The target was an addiction module antitoxin from Cyanophyceae.

Target sequence: MLTDDKPVQVVLSELFLKEIKDLAKSYRSVRKDILPLINKLSNGEIIGVRLQGFDYEVYKVRVKNSDNKKGASGGYRVIYYVKTTDFIVLSNIYSKSDYENIDDSLIEKSIQQYLENLENNL

Starting binder sequence: SDEEKDREVEQILMGEFDKNEGKIIATERALAASTSGVTRKRLKNRLVRLRSYARPLQNLLDLFN

Co-folded model of the target and the binder:
């Protein structure tokens, strides 16, 4: 599954960017904290736990929250999916301090919103 | 302060963007000098990866304004 030499395009979905903007209100470093993940994915690394029940390969991965210094070990969770072997979309992000999990329907909504945006940007 | 922290984070992202742009330029120069098919393919794949990383960096930078 992992290929070190395979180029991968990484895209941030509209809902992902909105969730980043919202998280930044409380966690000012979130845009910095997700850089290592984006870099790894861009290099073709598939990391995290695969979620079942989706038409795409959907993964959940842990990301450090550098602003949550006291008592917090959860960090962020980032949901991404493999649209094609060369194309990854970051779907959702949340803080474990706020949610244990997010519903599959929110992930599906993010995927559908991204697909609609592609159709509208002809 | 919140403003000071935002500037600090923005500068880090700008640094990453600029560093990645430097890698793109260096790779373009190496590709221009290359005559080997295998080497050229590897350099082209590297350019795709570097350019792919540049786009989400820009998306995150855009959120500061």
């Amino acid at each position: 599954m992992l290929t070190d030499d395979k180029p991968v395009q990484v895209v941030l979905s509209e809902l992902f960017l909105k969730e980043i903007k919202d998280l930044a209100k409380s966690y000012r470093s979130v845009r910095k904290d997700i850089l290592p993940l984006i870099n790894k994915l861009s290099n073709g690394e598939i990391i995290g736990v695969r979620l079942q029940g989706f038409d795409y390969e959907v993964y959940k991965v842990r990301v450090k929250n550098s602003d949550n210094k006291k008592g917090a070990s959860g960090g962020y969770r980032v949901i991404y999916y493999v649209k094609t072997t060369d194309f990854i979309v970051l779907s959702n992000i949340y803080s474990k301090s706020d949610y244990e999990n997010i519903d599959d329907s929110l992930i599906e909504k993010s995927i559908q919103q991204y697909l609609e945006n592609l159709e509208n940007n002809l | 302060s919140d403003e000071e922290k935002d500037r600090e984070v923005e500068q880090i992202l700008m640094g990453e963007f600029d560093k990645n742009e430097g890698k793109i330029i260096a790779t373009e120069r190496a590709l221009a000098a290359s005559t080997s098919g295998v080497t050229r393919k590897r350099l082209k794949n590297r350019l795709v990866r570097l350019r792919s990383y540049a786009r989400p960096l820009q998306n995150l930078l855009d959120l500061f304004n």

All structures and outcomes described here came from computed predictions of the interface, and no affinity was measured.

Grafting K5R onto the starting binder, which served as the first template, left its predicted grip on the target about the same. K5, in the binder's first helix, had rested against target R28 and formed a salt bridge with target D67. Arginine kept the contact with R28 but exchanged the salt bridge for a hydrogen bond to target S29. One polar interaction apparently compensated for the other, and the template was retained.

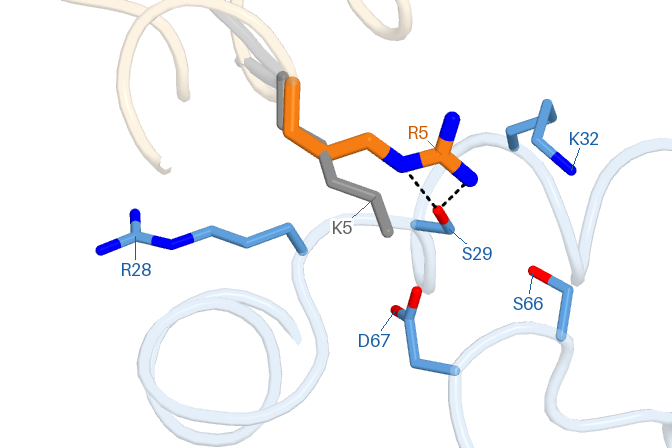
The K5R mutation near target R28, S29 and D67, with the old side chain in gray, the new one in orange and target residues in blue. In every panel, a dashed line is a polar contact in that particular model; the text counts only contacts that most of the models share.

The next variant, V48P, tended to leave modelled binding alone. Binder V48, in the second helix, lay against P7 in a target loop, and proline did likewise. Elsewhere, binder R49 gained a hydrogen bond to the backbone of target T3, while binder N59 lost touch with target L17. Proline often disturbs a helix, but here its compact, nonpolar ring seemed an adequate substitute for valine. The mutation was not kept.

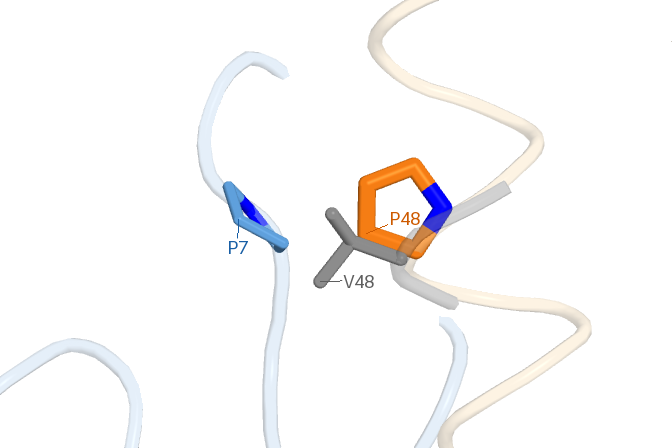
The V48P mutation beside target P7.

Adding K5F+S52D to the binder was expected to make binding weaker. Phenylalanine at position 5 lay against target R28 and S29 but could not form the salt bridge with D67. In the second helix, binder S52 had hydrogen-bonded to the backbone of target V8 and V10, whereas aspartate merely leaned on target Q9. Binder D2 also lost its salt bridge to R28, although binder D6 gained one to target R31. A charged group may have been poorly suited to a site so near the target backbone, but neither mutation was tested alone, and both were discarded.

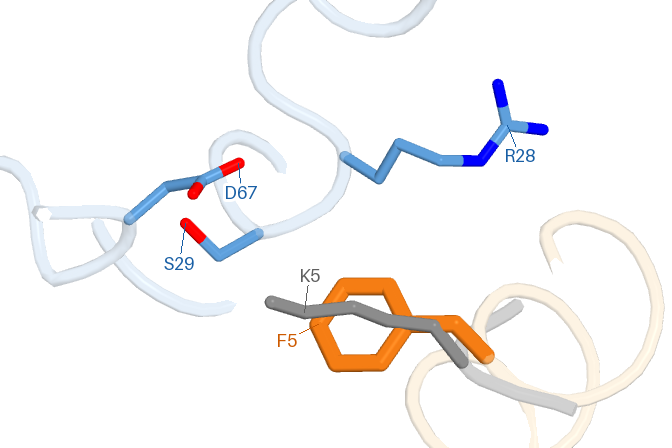
The K5F mutation with target R28, S29 and D67.

Swapping in L60M+L63I left an about equally good binder in the predictions. Near the end of the second helix, binder L60 had nestled against target L12 and I34. Methionine instead reached target R31, I34, L35 and I38, and its backbone hydrogen-bonded to R31. Isoleucine at position 63 kept the leucine's contacts with target I20 and R31 and added L17 and K21. Both replacements preserved the nonpolar character of this patch, which probably explained their tolerance, but the wider contact brought no clear benefit and the template stood.

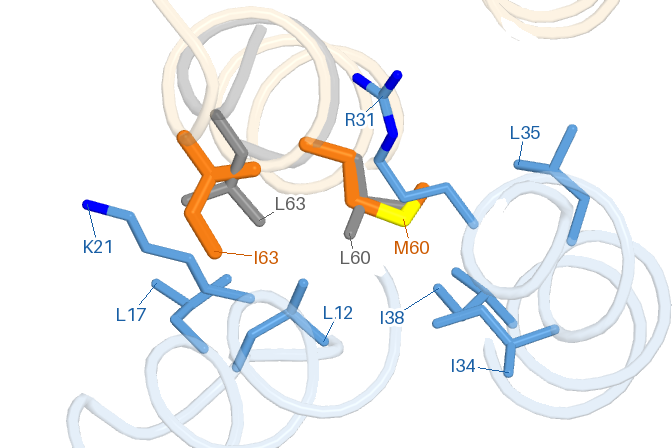
The L60M+L63I mutations among target L12, L17, K21, R31, I34, L35 and I38.

Grafting L57K onto the template greatly loosened its predicted grip. Binder L57, in the second helix, had only grazed target L35, yet with lysine there the binder could no longer be placed reliably on the target. So slight a contact did not explain the loss. The leucine may have supported the binder's own helical packing, or the new charge may have been unwelcome beside a nonpolar surface. Leucine was retained.

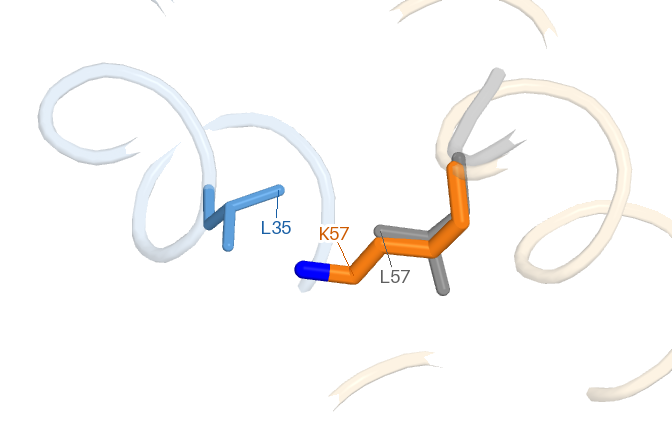
The L57K variant laid onto the earlier design's pose, with target L35.

The mutation I12V tended to make little difference to computed binding. Binder I12, in the first helix, rested on target K32, and valine held that contact despite being one carbon shorter. Neighboring binder L13 lost its own contact with K32 at no evident cost. A smaller branched side chain seemed sufficient here, and the template stayed as it was.

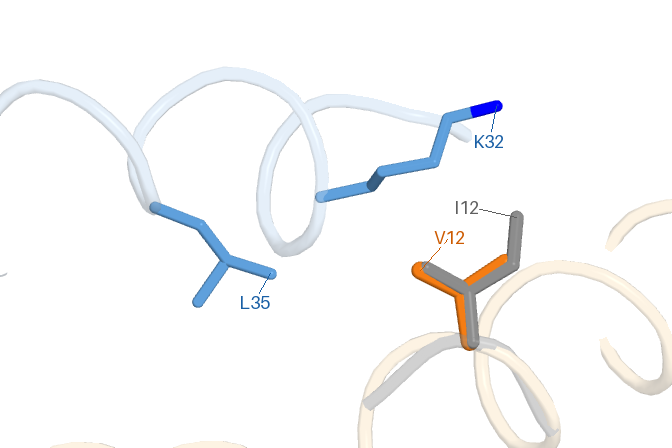
The I12V mutation near target K32 and L35.

Adding L13W+Y53R was predicted to make binding far weaker. Binder L13 had fitted against R31, K32 and L35 on a target helix, and binder Y53 had covered I38 and N39 farther along it. The variant had no dependable bound arrangement from which to read new contacts. Tryptophan may have been too bulky for the leucine's site, or arginine a poor replacement for an aromatic ring over I38. The two effects could not be separated, and neither mutation was kept.

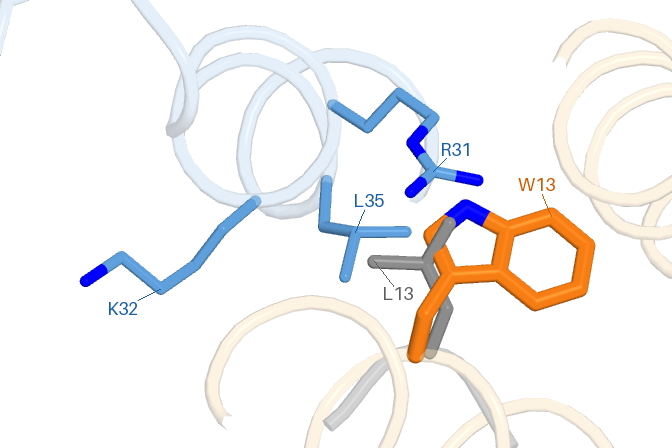
The L13W mutation with target R31, K32 and L35.

Swapping in L60Y left a much weaker binder by prediction. The original leucine's contacts with target L12 and I34 gave way to a complex too uncertain to interpret. Since flexible methionine had been tolerated at binder position 60, the likely difficulty was fitting a rigid ring and its polar hydroxyl among the target's aliphatic side chains. The template was unchanged.

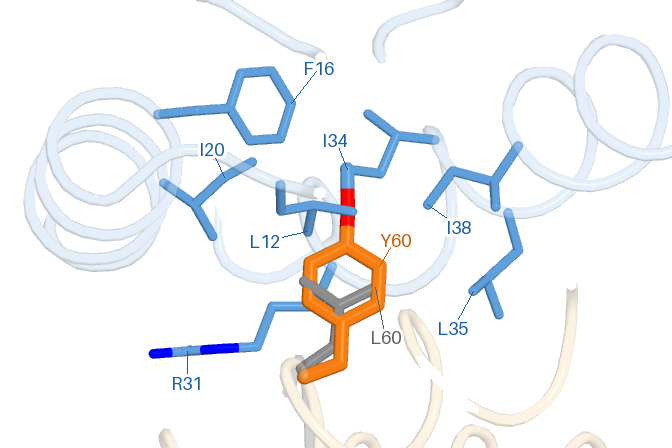
The L60Y mutation amid target L12, F16, I20, R31, I34, L35 and I38.

Grafting L57A+L60F onto the template sharply loosened its modelled grip. Alanine removed most of the binder side chain bordering target L35, phenylalanine put a ring where leucine had met target L12 and I34, and no convincing placement emerged. The result was consistent with position 60 disfavoring aromatic residues even without a hydroxyl. However, position 57 had already proved sensitive, so either mutation could have been responsible. Both were dropped.

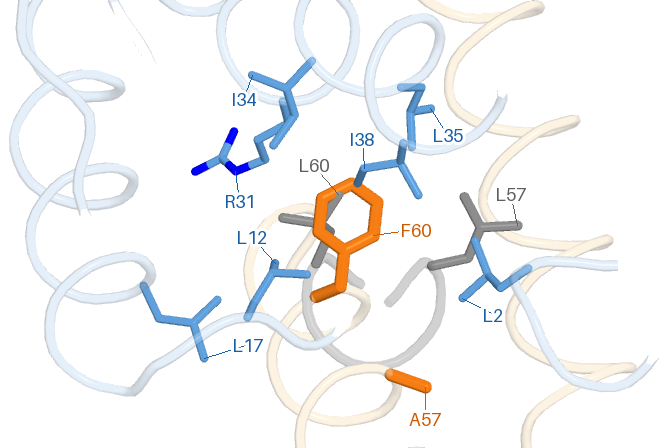
The L57A+L60F mutations, with target residues including L12, I34, L35 and I38.

The pair L63W+F64Q tended to leave predicted binding where it was. Tryptophan at binder position 63 retained the contacts with target I20 and R31, extended to K21 and A24, and made a backbone hydrogen bond with K21. Binder F64 had lain against R31, whereas glutamine found no lasting partner. The end of the helix evidently had room for a large ring, though its gains may have been offset by the loss at position 64. The pair was not carried forward.

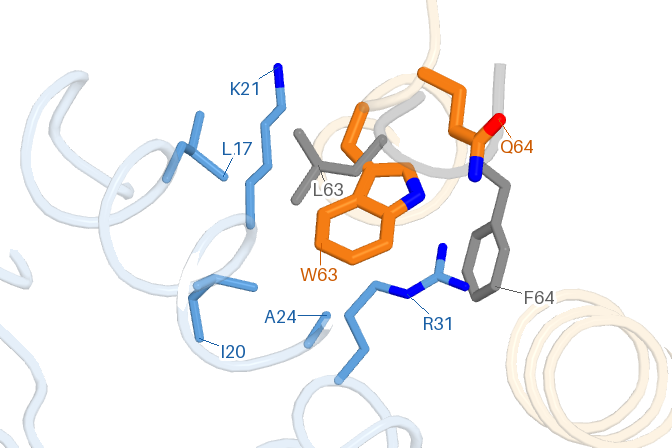
The L63W+F64Q mutations near target L17, I20, K21, A24 and R31.

Adding R49I+S52P was expected to weaken binding. Binder R49 had rested on target P7, while the shorter isoleucine only brushed target D5, P7 and N43. Proline at position 52 gave up the serine's hydrogen bonds to the target backbone and scarcely reached target Q9. Poorer coverage of the loop or distortion of the helix by proline could each have contributed. The template was kept.

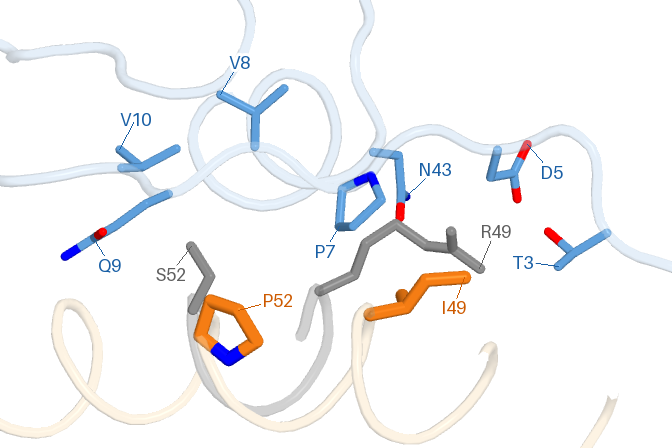
The R49I+S52P mutations alongside target residues including D5, P7, V8, Q9, V10 and N43.

Swapping in E16I produced what was predicted to be a far weaker binder. Binder E16, in the first helix, had made only marginal contact with target L35. A nonpolar residue might have seemed a natural partner for that leucine, but the variant could not be positioned with any certainty. The contacts offered no explanation, and glutamate remained.

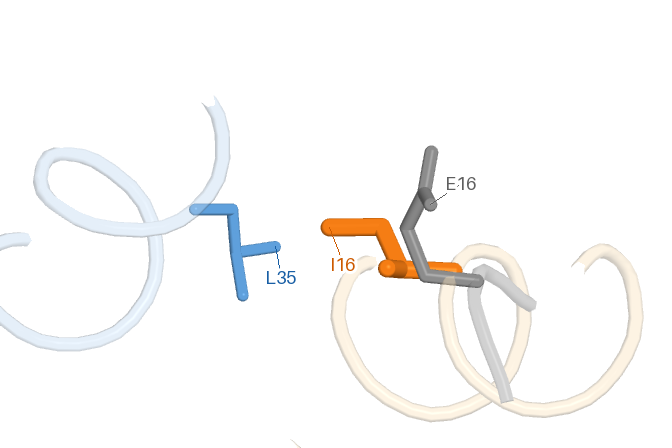
The E16I variant laid onto the earlier design's pose, with target L35.

Grafting D2S onto the template left its computed grip essentially unchanged. Binder D2, at the start of the first helix, had lain against target R28 and formed a salt bridge with it, whereas serine hardly reached that residue. This charge pair appeared dispensable, perhaps because binder D6 also paired with R28. With nothing gained, the mutation was set aside.

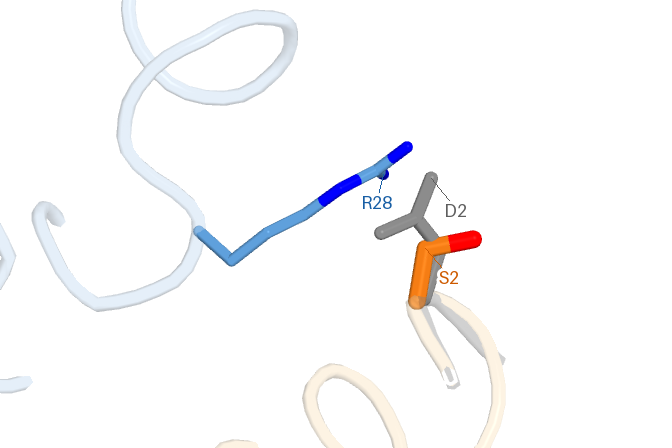
The D2S mutation beside target R28.

The mutation E16M tended to worsen modelled binding, though less severely than E16I. Methionine settled against target L35, which the glutamate had only skimmed, so closer contact did not mean a better design. Both nonpolar replacements had fared poorly, suggesting that the charge or polarity of binder E16 mattered in a way its direct contacts did not reveal. The template again kept glutamate.

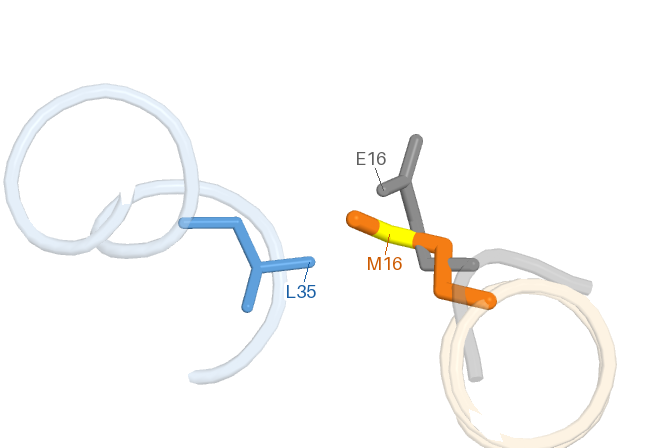
The E16M mutation beside target L35.

Adding D2H+Y53E was predicted to make binding weaker. Histidine at binder position 2 stayed against target R28, with a hydrogen bond in place of the salt bridge. Glutamate at position 53 abandoned the tyrosine's contacts with target I38 and N39 and came only faintly into touch with target S42. Because D2S had been tolerated, loss of the aromatic ring was the likelier cause, although this variant did not isolate it. Neither mutation was adopted.

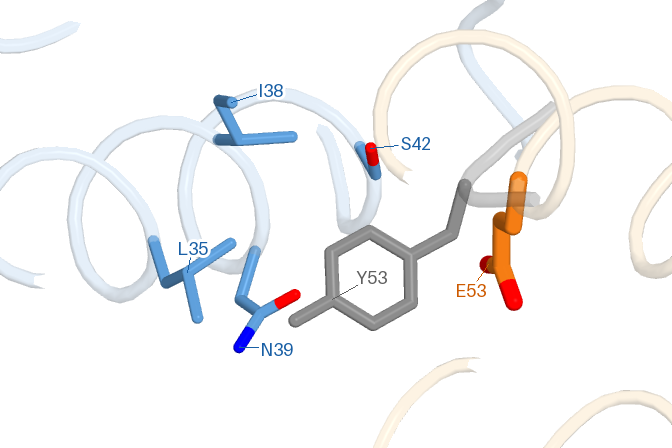
The Y53E mutation with target L35, I38, N39 and S42.

Swapping in D2E+L57K left a far weaker binder in the model. Glutamate preserved the charge with which binder D2 had engaged target R28, while lysine again replaced the leucine at the edge of target L35. No trustworthy complex resulted. L57K alone had done the same, so it was sufficient to account for the outcome, and little could be learned about D2E. The template was retained.

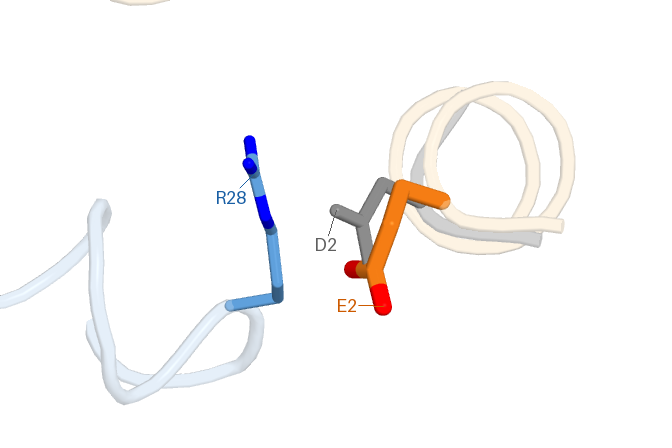
The D2E variant laid onto the earlier design's pose, with target R28.

Grafting N59Q onto the template improved its predicted grip. Binder N59, in the second helix, had touched only target L17. Glutamine kept that contact, lay against L12 in the target's strand and hydrogen-bonded to the L12 backbone. Nearby, binder R55 gained a hydrogen bond to target Q9 and a contact with V11, and binder P56 met target V10. The extra methylene probably let the amide reach the strand and helped seat the neighboring helical turn against it. This variant became the template.

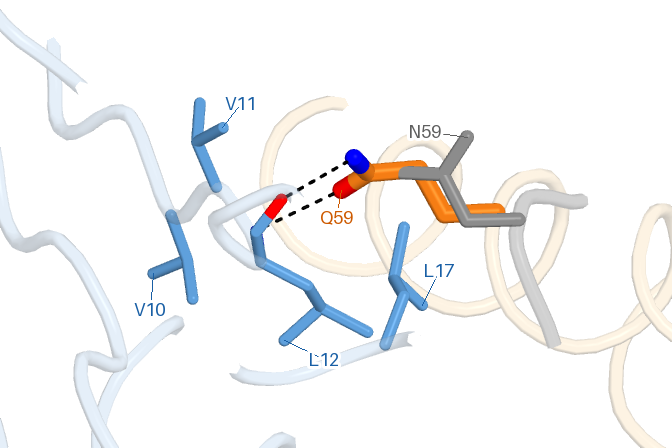
The N59Q mutation with target V10, V11, L12 and L17.

The pair S52A+P56V, made on the new template, tended to improve computed binding further. Binder S52 had hydrogen-bonded to the backbone of target V8 and touched target S42, whereas alanine rested on target Q9. Valine at position 56 kept the proline's contacts with target L12 and I38 but not V10. Binder R42 and N45 picked up contacts with target D4 and P7, respectively, while binder R49 and R55 lost those with target N43 and V11. Replacing proline may have regularized the helix, and alanine strongly favors helices, but the credit could not be divided. The serine's hydrogen bonding was evidently not essential, so the earlier setbacks involving position 52 may have reflected aspartate, proline or their accompanying mutations. Both mutations joined N59Q in the template.

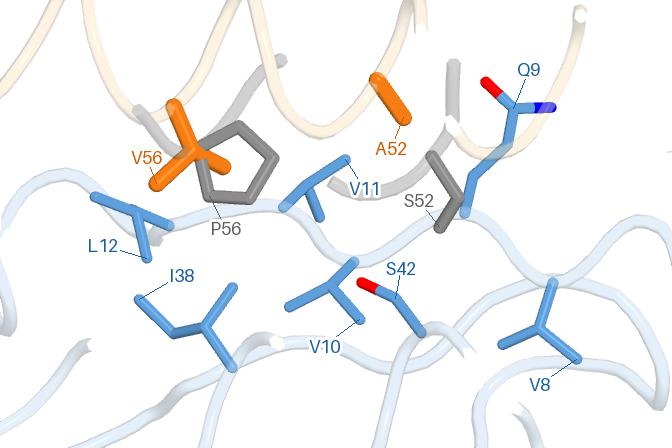
The S52A+P56V mutations with target V8, Q9, V10, V11, L12, I38 and S42.

Adding G15K was expected to make binding no different. Neither glycine nor lysine at this position in the binder's first helix maintained contact with the target. Any benefit from replacing glycine in a helix did not show at the interface, and the mutation was not kept.

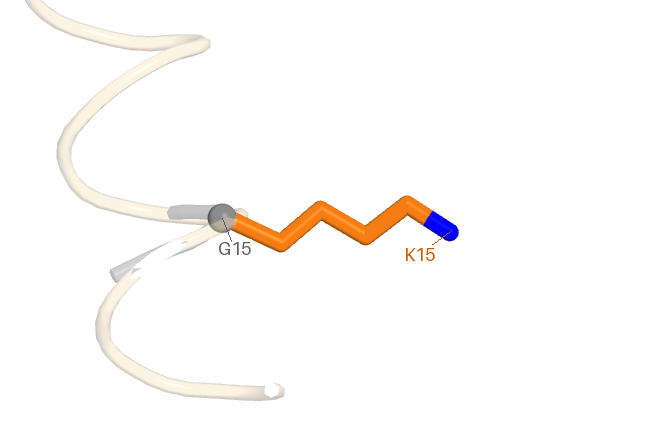
The G15K mutation, with no target residue close enough to be drawn.

The best design overall carried S52A+P56V+N59Q. Its predicted binding was far better than that of the starting binder, and its interface was modelled with confidence.

Final binder sequence: SDEEKDREVEQILMGEFDKNEGKIIATERALAASTSGVTRKRLKNRLVRLRAYARVLQQLLDLFN

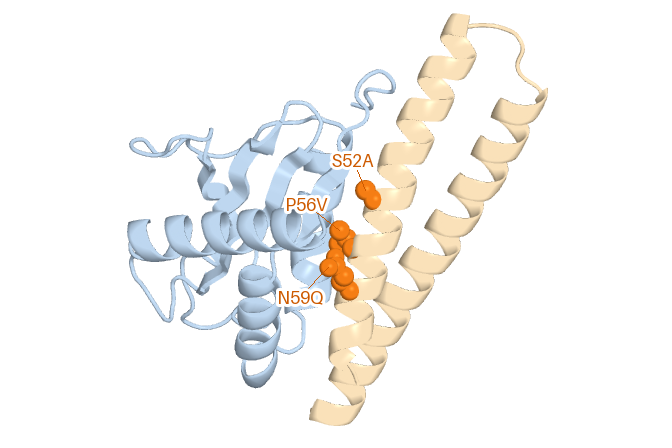
The whole final complex, with the target in pale blue, the binder in pale orange and the side chains that differ from the start as orange spheres.

For this target, the predictions favored a binder whose second helix lay along the loop and strand from D4 to L12 and covered the adjoining nonpolar surface. Small alanine at binder position 52, together with valine at 56, suited target Q9, L12 and I38. Glutamine was preferred to asparagine at 59, beside target L17, although its hydrogen bond to L12 was not seen in the final model. Aliphatic side chains at binder positions 13 and 60 covered target L35 and I34, respectively, and tyrosine at 53 lay over target I38 and hydrogen-bonded to N39. Along the loop and strand, binder R42 formed a salt bridge with target D4, while binder N45, R49 and R55 supplied hydrogen bonds. Binder D2 and D6 paired with target R28, though D2 was replaceable, and positions 5, 12, 15, 48, 63 and 64 also tolerated some change.

The predictions argued against tyrosine at binder position 60, lysine at 57 and nonpolar replacements for E16, even though L57 and E16 had hardly met the target. On the weaker evidence of paired mutations, they also disfavored phenylalanine at 60, tryptophan at 13, charged residues at 53, and aspartate or proline at 52.